An aspartate sits on a loop of the target, a DUF2442 domain-containing protein from Clostridia, within reach of both chains of an antibody Fv.

The target sequence: MIHMVPRPKEVKALEDYCLQVFFENGETKIYDMSALLEMPFYSKLKNKSLFNTVKVKDITLEWATGQDICPDELYNNSRSF

The starting Fv: VH: QVQLVQSGAEVKKPGSSVKVSCKASGGTFSLNVISWVRQAPGQGLEWMGWIIAINGKTNYAQKFQGRVIITADESSNTAYMELNSLKSEDTAVYYCAKHRTVKTVDGGLYYLWYIDIWGQGTMVTVSS VL: DIVLTQTPLSLPVSLGDQASISCRSSQSALDSYGRLRLHWYLQKPGQSPKLLIYKVFLLASGVPDRFSGSGSGTDFTLKISRVEAEDLGVYFCSQANDNGLITFGAGTKLELK

Predicted starting complex, target first:
């Protein structure tokens, strides 16, 4: 039995480094990105102008400055609200 | 910007009750979630409870359960804290405090459970 | 219930010193969904508390970059690279549980020697 995580189809940047993610399976979840912002790869996204550039690309999310996020991380560590 | 303005100082006798108000003003503002936190003279901060203003749901610290009543009036952007059966150890500054919440695209709220705005405090003195 | 233990309770400094304040929690501040639930407040003499650092390391609006927060799991630290007179006061860490129950540490008083 193989599980594949649902892909994002739409994302909206919210306040406080939260993302509202609409998944292809109809779920809508909140991903709080704050913990990742401590990492050098993501730290530039503390700038809200850059954070707000997030969009869906292929199977995950991408920011204009080139960051992306593991699809498993995105889905499994988002919360229903 | 946004401010929380509390009612004035009160002097109360033991066994009585006090009701402190907390009005939000400045800018476009919704209460969302308001905590009450007290500080006895020379001491630290003690969380009493919160209210979710839109539905009136409350959560009280165990120590205050049964003595505290927190309410909110969305139409006036005002929250209230009532503390009953006052004792001398209830002498403290009482703060209202607004939590950070995040509005979702569909108009819901996502709660972050930290305080971003504090009122000026209300001194309540309980003495005979 | 979460228990927050701050050390030291009093921290005498000279202006220009580095300062470091510790907060230890009885429960992890990071939940399984990446939510960081530990925050810092500063209460200056005669004033209400104000948010200083949220989600462990994010500076509140208007907080100068000489402040930093760090830590993981149950051990957290607030640092000031160069103490200024406006930094004096009592620092409280705070944590919420999953139901929104809020706990404060006892406070650390930053004061002049």
């Amino acid at each position: 039995m193989i599980h594949m995580v649902p892909r994002p189809k739409e994302v909206k940047a919210l306040e406080d480094y939260c993302l509202q993610v609409f998944f292809e399976n109809g779920e809508t979840k909140i991903y709080d990105m704050s913990a990742l912002l401590e990492m050098p790869f993501y730290s530039k996204l503390k700038n809200k102008s850059l954070f707000n550039t997030v969009k869906v690309k292929d199977i995950t999310l991408e920011w204009a400055t080139g960051q992306d996020i593991c699809p498993d991380e995105l889905y499994n560590n988002s919360r229903s609200f | 910007q946004v401010q929380l303005v509390q009612s004035g100082a009160e002097v109360k006798k033991p066994g009585s009750s006090v009701k402190v108000s907390c009005k939000a003003s400045g800018g476009t503002f919704s209460l969302n979630v308001i905590s009450w936190v007290r500080q006895a003279p020379g001491q630290g901060l003690e969380w009493m409870g919160w209210i979710i203003a839109i539905n009136g749901k409350t959560n009280y610290a165990q120590k205050f359960q049964g003595r505290v009543i927190i309410t909110a009036d969305e139409s006036s952007n005002t929250a209230y804290m009532e503390l009953n059966s006052l004792k001398s150890e209830d002498t403290a500054v009482y703060y209202c405090a607004k939590h950070r919440t995040v509005k979702t695209v569909d108009g819901g709220l996502y709660y972050l459970w930290y305080i971003d705005i504090w009122g000026q405090g209300t001194m309540v003195t309980v003495s005979s | 219930d979460i228990v927050l233990t701050q050390t030291p309770l009093s921290l005498p400094v000279s202006l220009g010193d580095q300062a470091s304040i510790s907060c230890r929690s009885s429960q992890s501040a990071l939940d399984s969904y990446g939510r960081l639930r530990l925050h810092w407040y500063l209460q200056k003499p005669g004033q209400s508390p104000k948010l200083l650092i949220y989600k462990v390391f994010l500076l509140a609006s208007g907080v100068p970059d000489r402040f930093s927060g760090s830590g993981s799991g149950t051990d957290f630290t607030l640092k000031i690279s160069r103490v200024e007179a406006e930094d004096l006061g009592v620092y409280f860490c705070s944590q919420a549980n999953d139901n929104g129950l809020i706990t404060f540490g006892a406070g650390t008083k930053l004061e002049l020697k």

That aspartate is D16. The antibody's CDR-H3 runs past it and along the neighbouring strands, while CDR-L1 and CDR-L2 meet the helix around target S34. Numbering is sequential along each chain; binder residues carry VH or VL, and all others are the target's.

In each trial a script mutates the baseline, the best design so far. The structures and the verdicts on them all come from computation, and none has been measured at the bench.

Trial 1. What does VL Y33->F do in CDR-L1?

Prediction: the modelled interface is about the same, so the baseline stays. Without the hydroxyl, the ring still rests against S78 and R79 but leaves N77, which suggests the hydroxyl adds little.

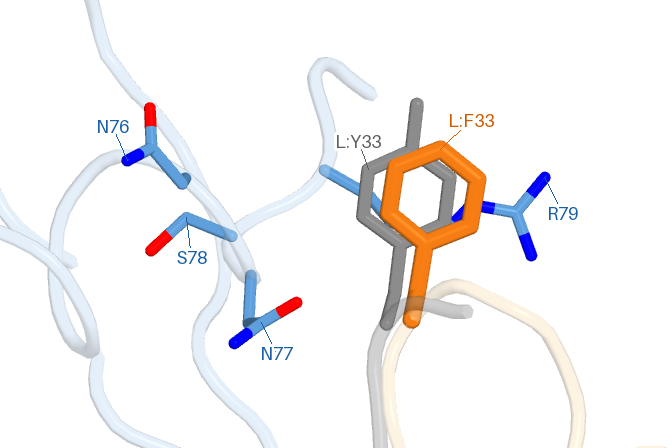
VL Y33->F beside N76, N77, S78 and R79, with the old side chain gray, the new one orange and target residues blue. Here and below, any dashes link polar atoms that lie close in one sampled model; a bond that most other predictions lack is treated as absent in the text.

Trial 2. How does VH K103->L fare in CDR-H3?

Prediction: the modelled interface deteriorates. The lysine only grazes L14, yet with leucine the Fv cannot be placed reliably. So faint a contact does not explain the loss.

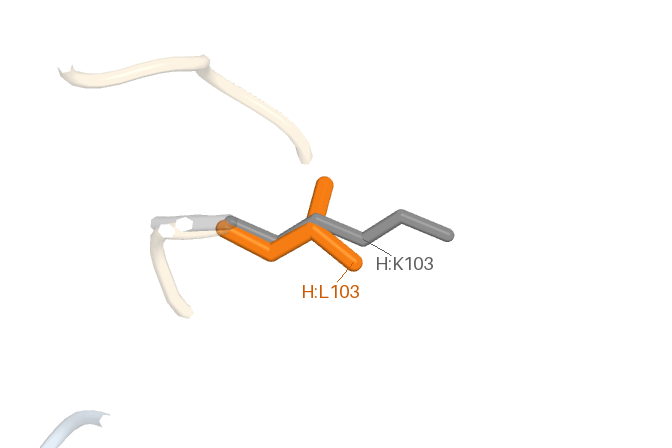
VH K103->L, with no target residue near enough to draw.

Trial 3. What about VH D106->P together with VL L30->F?

Prediction: the modelled interface deteriorates sharply. Beforehand, the aspartate just brushes Q20 and F81, and the leucine A35; afterwards no dependable pose emerges. Proline may distort CDR-H3, but either mutation could be responsible.

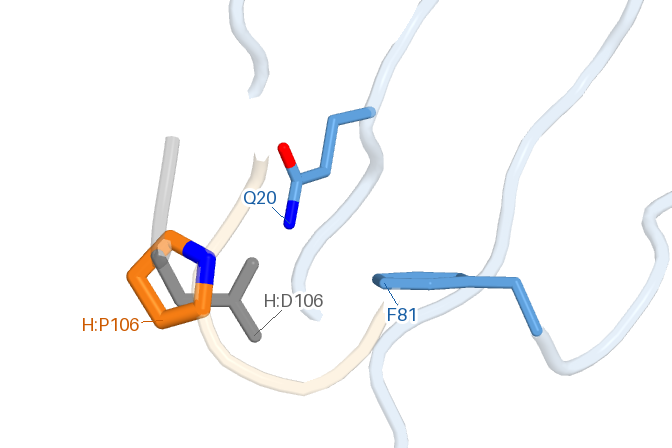
VH D106->P near Q20 and F81, with the variant laid onto the earlier pose.

Trial 4. What happens with VH V102->H?

Prediction: there is a large deterioration in the modelled interface. Valine nestles against L14 and E15, whereas histidine leaves the binding arrangement uncertain. A bigger, more polar ring probably fits this spot poorly.

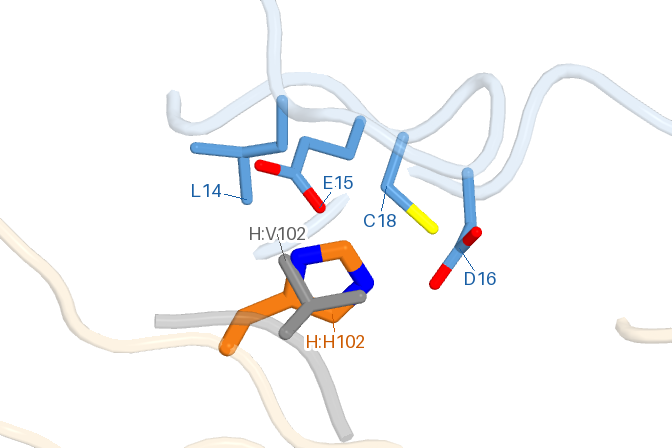
VH V102->H beside L14, E15, D16 and C18.

Trial 5. How does CDR-L1 take VL A29->S?

Prediction: the modelled interface improves, and this becomes the baseline. Neither residue keeps steady contact with the target, so any effect of the added hydroxyl is presumably indirect, perhaps through loop shape.

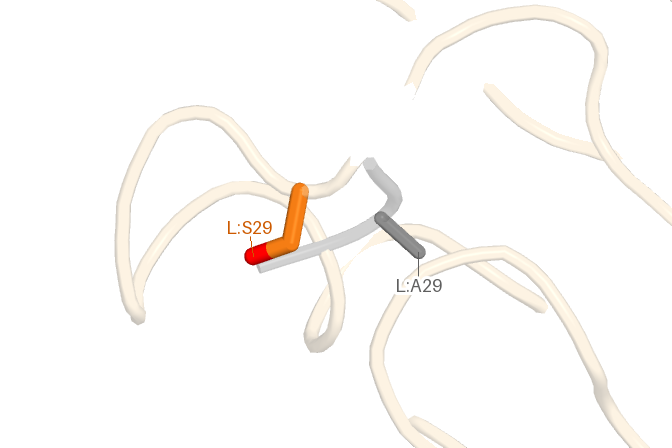
VL A29->S, with the old binder laid onto the new pose and no target residue close enough to show.

Trial 6. What comes of VL Y33->H?

Prediction: the modelled interface improves, and the mutation joins the baseline. Tyrosine lies against N77 and R79. Histidine hydrogen-bonds to Y31 and E73 and sits against Y31, A35 and N77, while VL L36 gains contact with S34. The smaller ring, able to donate and accept hydrogen bonds, seems well matched to these polar neighbours.

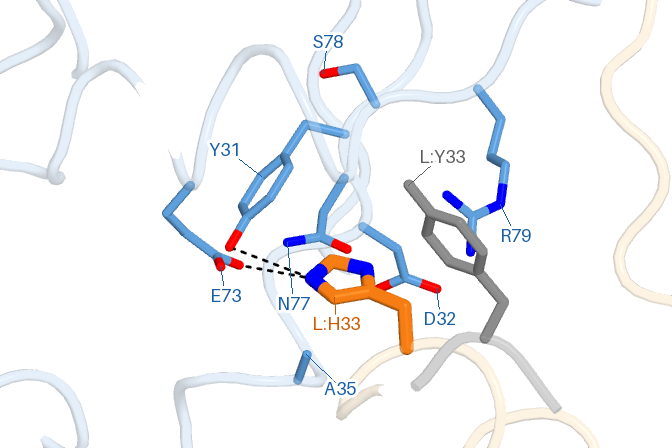
VL Y33->H among Y31, A35, E73, N77 and R79.

Trial 7. What if VL S32->I is paired with VL K55->Y?

Prediction: the modelled interface deteriorates badly. The serine scarcely reaches A35 and E73, but the CDR-L2 lysine forms a salt bridge with D32 and hydrogen-bonds to S34 and the D16 backbone. The variant has no trustworthy pose. Losing that charged network is a plausible cause, though the mutations are not tested separately.

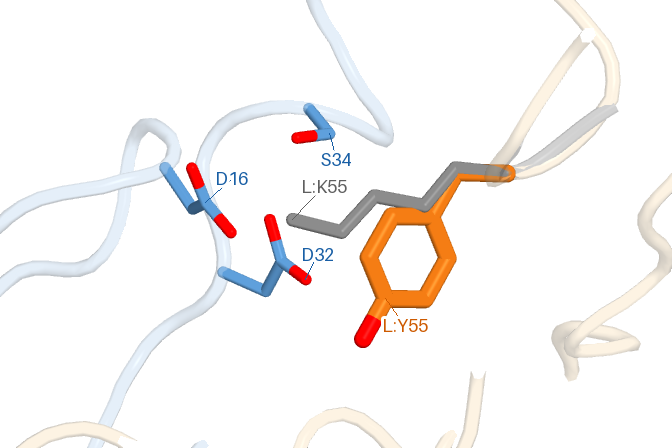
VL K55->Y near D16, D32 and S34, with the variant laid onto the earlier pose.

Trial 8. How does the swap VH T104->V with VH V105->T turn out?

Prediction: the modelled interface deteriorates. VH 104 still touches Q20 and F81. VH 105 keeps its packing against K12 and Q20 and its backbone hydrogen bond to Q20, even adding another bond there. The contacts leave this result unexplained; an extra hydrogen bond is no guarantee of progress.

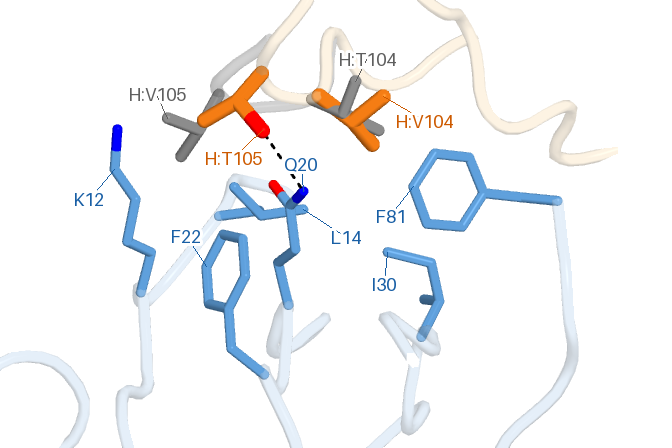
VH T104->V and VH V105->T beside K12, Q20, F22 and F81.

Trial 9. What is the effect of VH K103->R?

Prediction: the modelled interface holds level, and the baseline keeps lysine. Arginine likewise only skims L14. Since leucine does worse here, a long, positively charged side chain may matter for reasons other than direct contact.

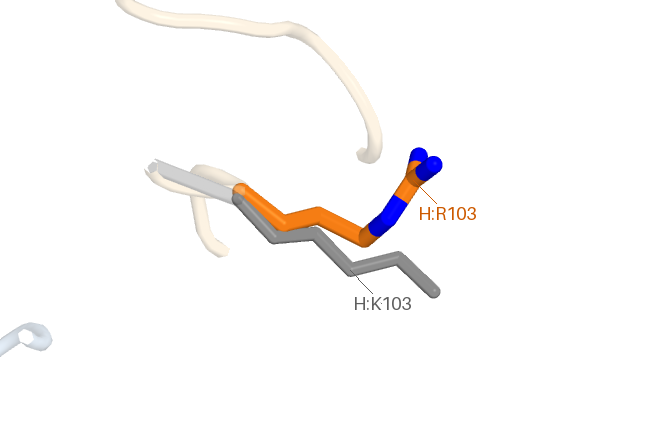
VH K103->R, with no target residue in drawing range.

Trial 10. Where does VL H33->M lead?

Prediction: the modelled interface deteriorates. Methionine lies against D32 and R79 instead of Y31, A35 and N77, and the hydrogen bonds to Y31 and E73 disappear. VL F57 picks up S34, but packing apparently cannot replace histidine's polar links.

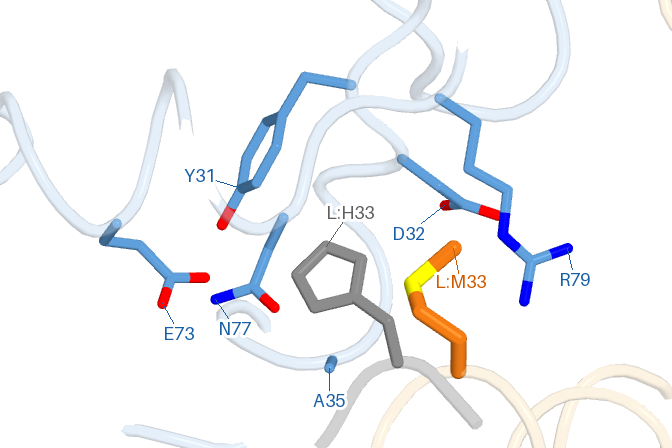
VL H33->M among Y31, D32, A35, E73, N77 and R79.

Trial 11. What about combining VH V105->Y and VL K55->H?

Prediction: a steep deterioration of the modelled interface follows. The valine's hold on K12 and Q20 and the lysine's links to D16, D32 and S34 give way to an unresolved pose. Tyrosine may be too bulky, or histidine too short and weakly charged; this trial cannot tell which.

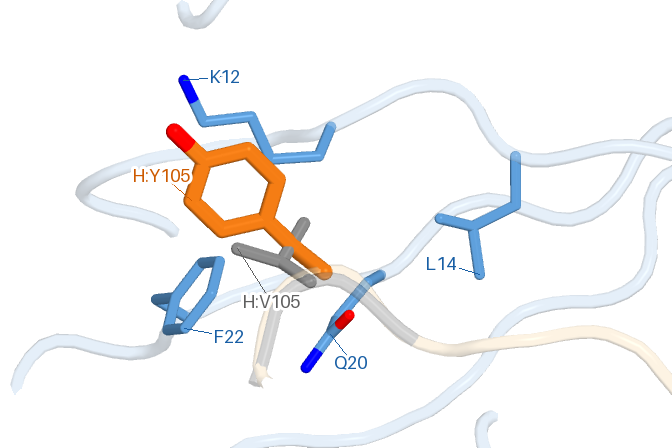
VH V105->Y beside K12, L14, Q20 and F22.

Trial 12. How does CDR-L2 respond to VL K55->R plus VL F57->H?

Prediction: the modelled interface deteriorates greatly. Arginine keeps the D32 salt bridge and the bond to the D16 backbone, but loses the hydrogen bond to S34. Histidine retains phenylalanine's contact with E38, adds L37, and hydrogen-bonds to K46 and the S34 backbone.

Elsewhere, VL H33 slips from Y31 and A35 toward R79, VH Y110 leaves C18, and VL R35 approaches the similarly charged R79. The pair seems to disturb the wider fit, despite the new local bonds.

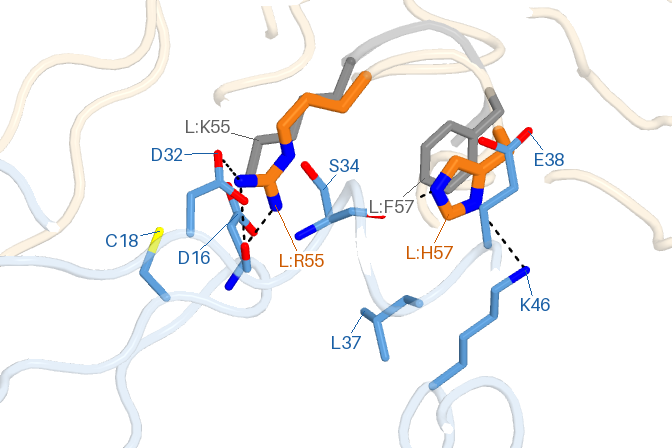
VL K55->R and VL F57->H with D16, D32, S34, L37, E38 and K46.

Trial 13. What does VL L36->S bring?

Prediction: the modelled interface deteriorates severely. Leucine covers D32, S34 and A35, while serine makes no lasting contact. VL H33 also loses its packing against Y31 and A35 and its bond to E73, suggesting that leucine's bulk helps seat CDR-L1.

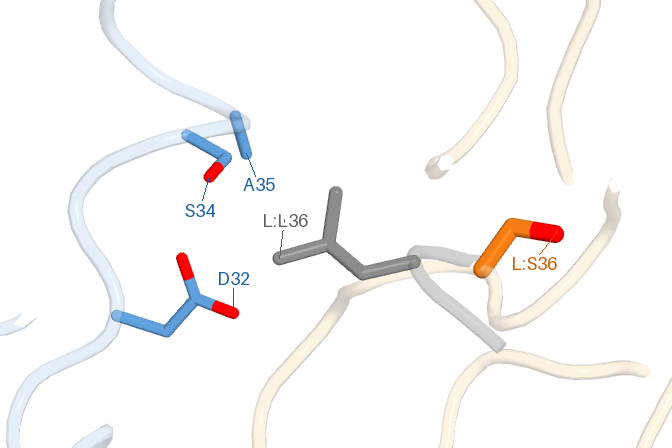
VL L36->S beside D32, S34 and A35.

Trial 14. How does VH Y110->H play out?

Prediction: the modelled interface deteriorates. Tyrosine spans C18, I30 and F81, but histidine reaches only I30. This nonpolar patch appears to prefer the larger aromatic ring.

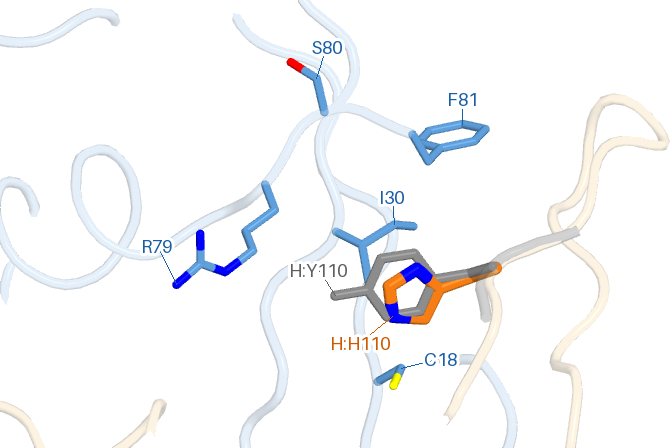
VH Y110->H near C18, I30 and F81.

Trial 15. What happens in CDR-H1 with VH F29->L?

Prediction: the modelled interface is essentially unchanged, and the baseline stands. Neither side chain steadily touches the target, consistent with a tolerated exchange of hydrophobic residues.

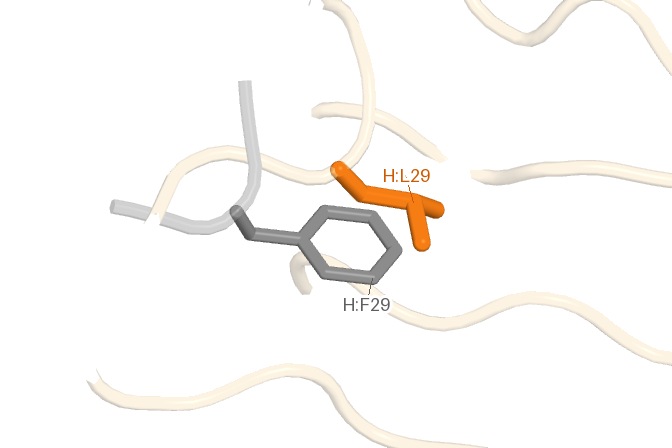
VH F29->L, with no target residue close enough to appear.

Trial 16. What follows from VH R100->Y?

Prediction: the modelled interface comes out about even, so arginine stays. Its salt bridges to E15 and D16 vanish in the variant, but tyrosine still leans on D16, and VL Y54 gains a hydrogen bond to that aspartate. The new bond may offset the lost charge pairing.

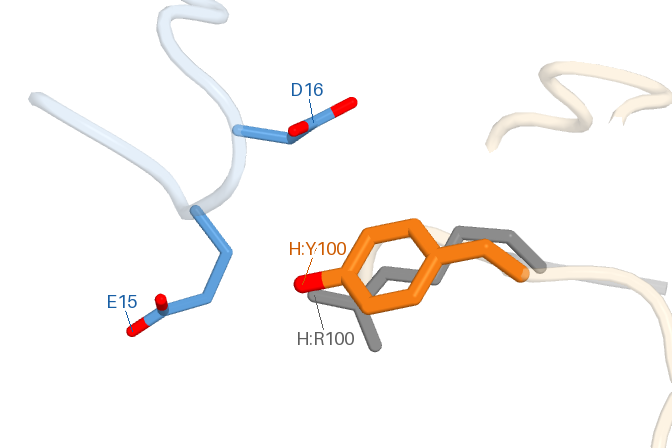
VH R100->Y beside E15 and D16.

Trial 17. What do VH L109->I and VL V56->T do together?

Prediction: the modelled interface improves, and both enter the baseline. VH 109 only brushes F81 before and after, and VL 56 has no steady contact either way. VL R35 gains a hydrogen bond to the A35 backbone, hinting at an indirect adjustment that cannot be assigned to either mutation alone.

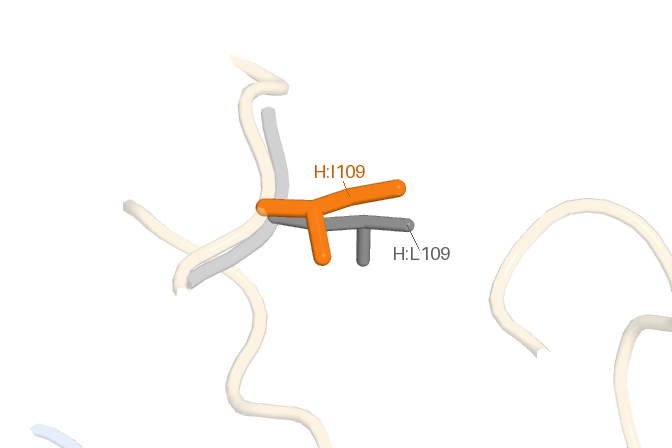
VH L109->I, with no target residue near enough to include.

The best design overall carries VL A29->S, VL Y33->H, VL V56->T and VH L109->I. Its modelled interface is far better than the starting one, although confidence in it is only moderate.

Its sequence: VH: QVQLVQSGAEVKKPGSSVKVSCKASGGTFSLNVISWVRQAPGQGLEWMGWIIAINGKTNYAQKFQGRVIITADESSNTAYMELNSLKSEDTAVYYCAKHRTVKTVDGGIYYLWYIDIWGQGTMVTVSS VL: DIVLTQTPLSLPVSLGDQASISCRSSQSSLDSHGRLRLHWYLQKPGQSPKLLIYKTFLLASGVPDRFSGSGSGTDFTLKISRVEAEDLGVYFCSQANDNGLITFGAGTKLELK

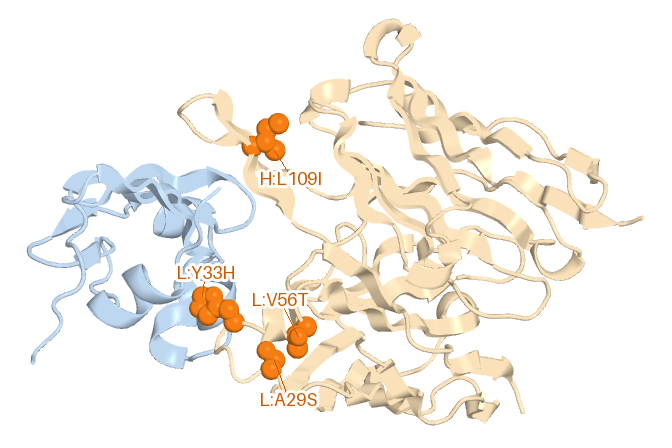
The whole final complex, with the target pale blue, the binder pale orange and side chains that differ from the start as orange spheres.

So what does this target want? From VL, the predictions favor histidine at 33 to hydrogen-bond with E73, leucine at 36 to cover D32, S34 and A35, and probably lysine at 55 to link D16, D32 and S34. Every replacement of that lysine fares much worse, though always alongside another mutation. In the final model, polar residues complete this side: VL D31 pairs with R79, VL S32 with N77, and VL R35 with E38.

From VH, they favor compact side chains along the strands, with valine at 102, threonine at 104 and valine at 105, plus a large aromatic at 110 over C18, I30 and F81. D16 is met by VH R100, VH L112 and VH Y114, although tyrosine serves about as well at VH 100. Either lysine or arginine suits VH 103.

The predictions argue against shrinking VL L36 or VH Y110, putting a polar ring at VH 102, or using leucine at VH 103 or methionine at VL 33. They also reward some conservative mutations at loop positions that hardly meet the target, which makes these worth exploring while the main contacts stay intact.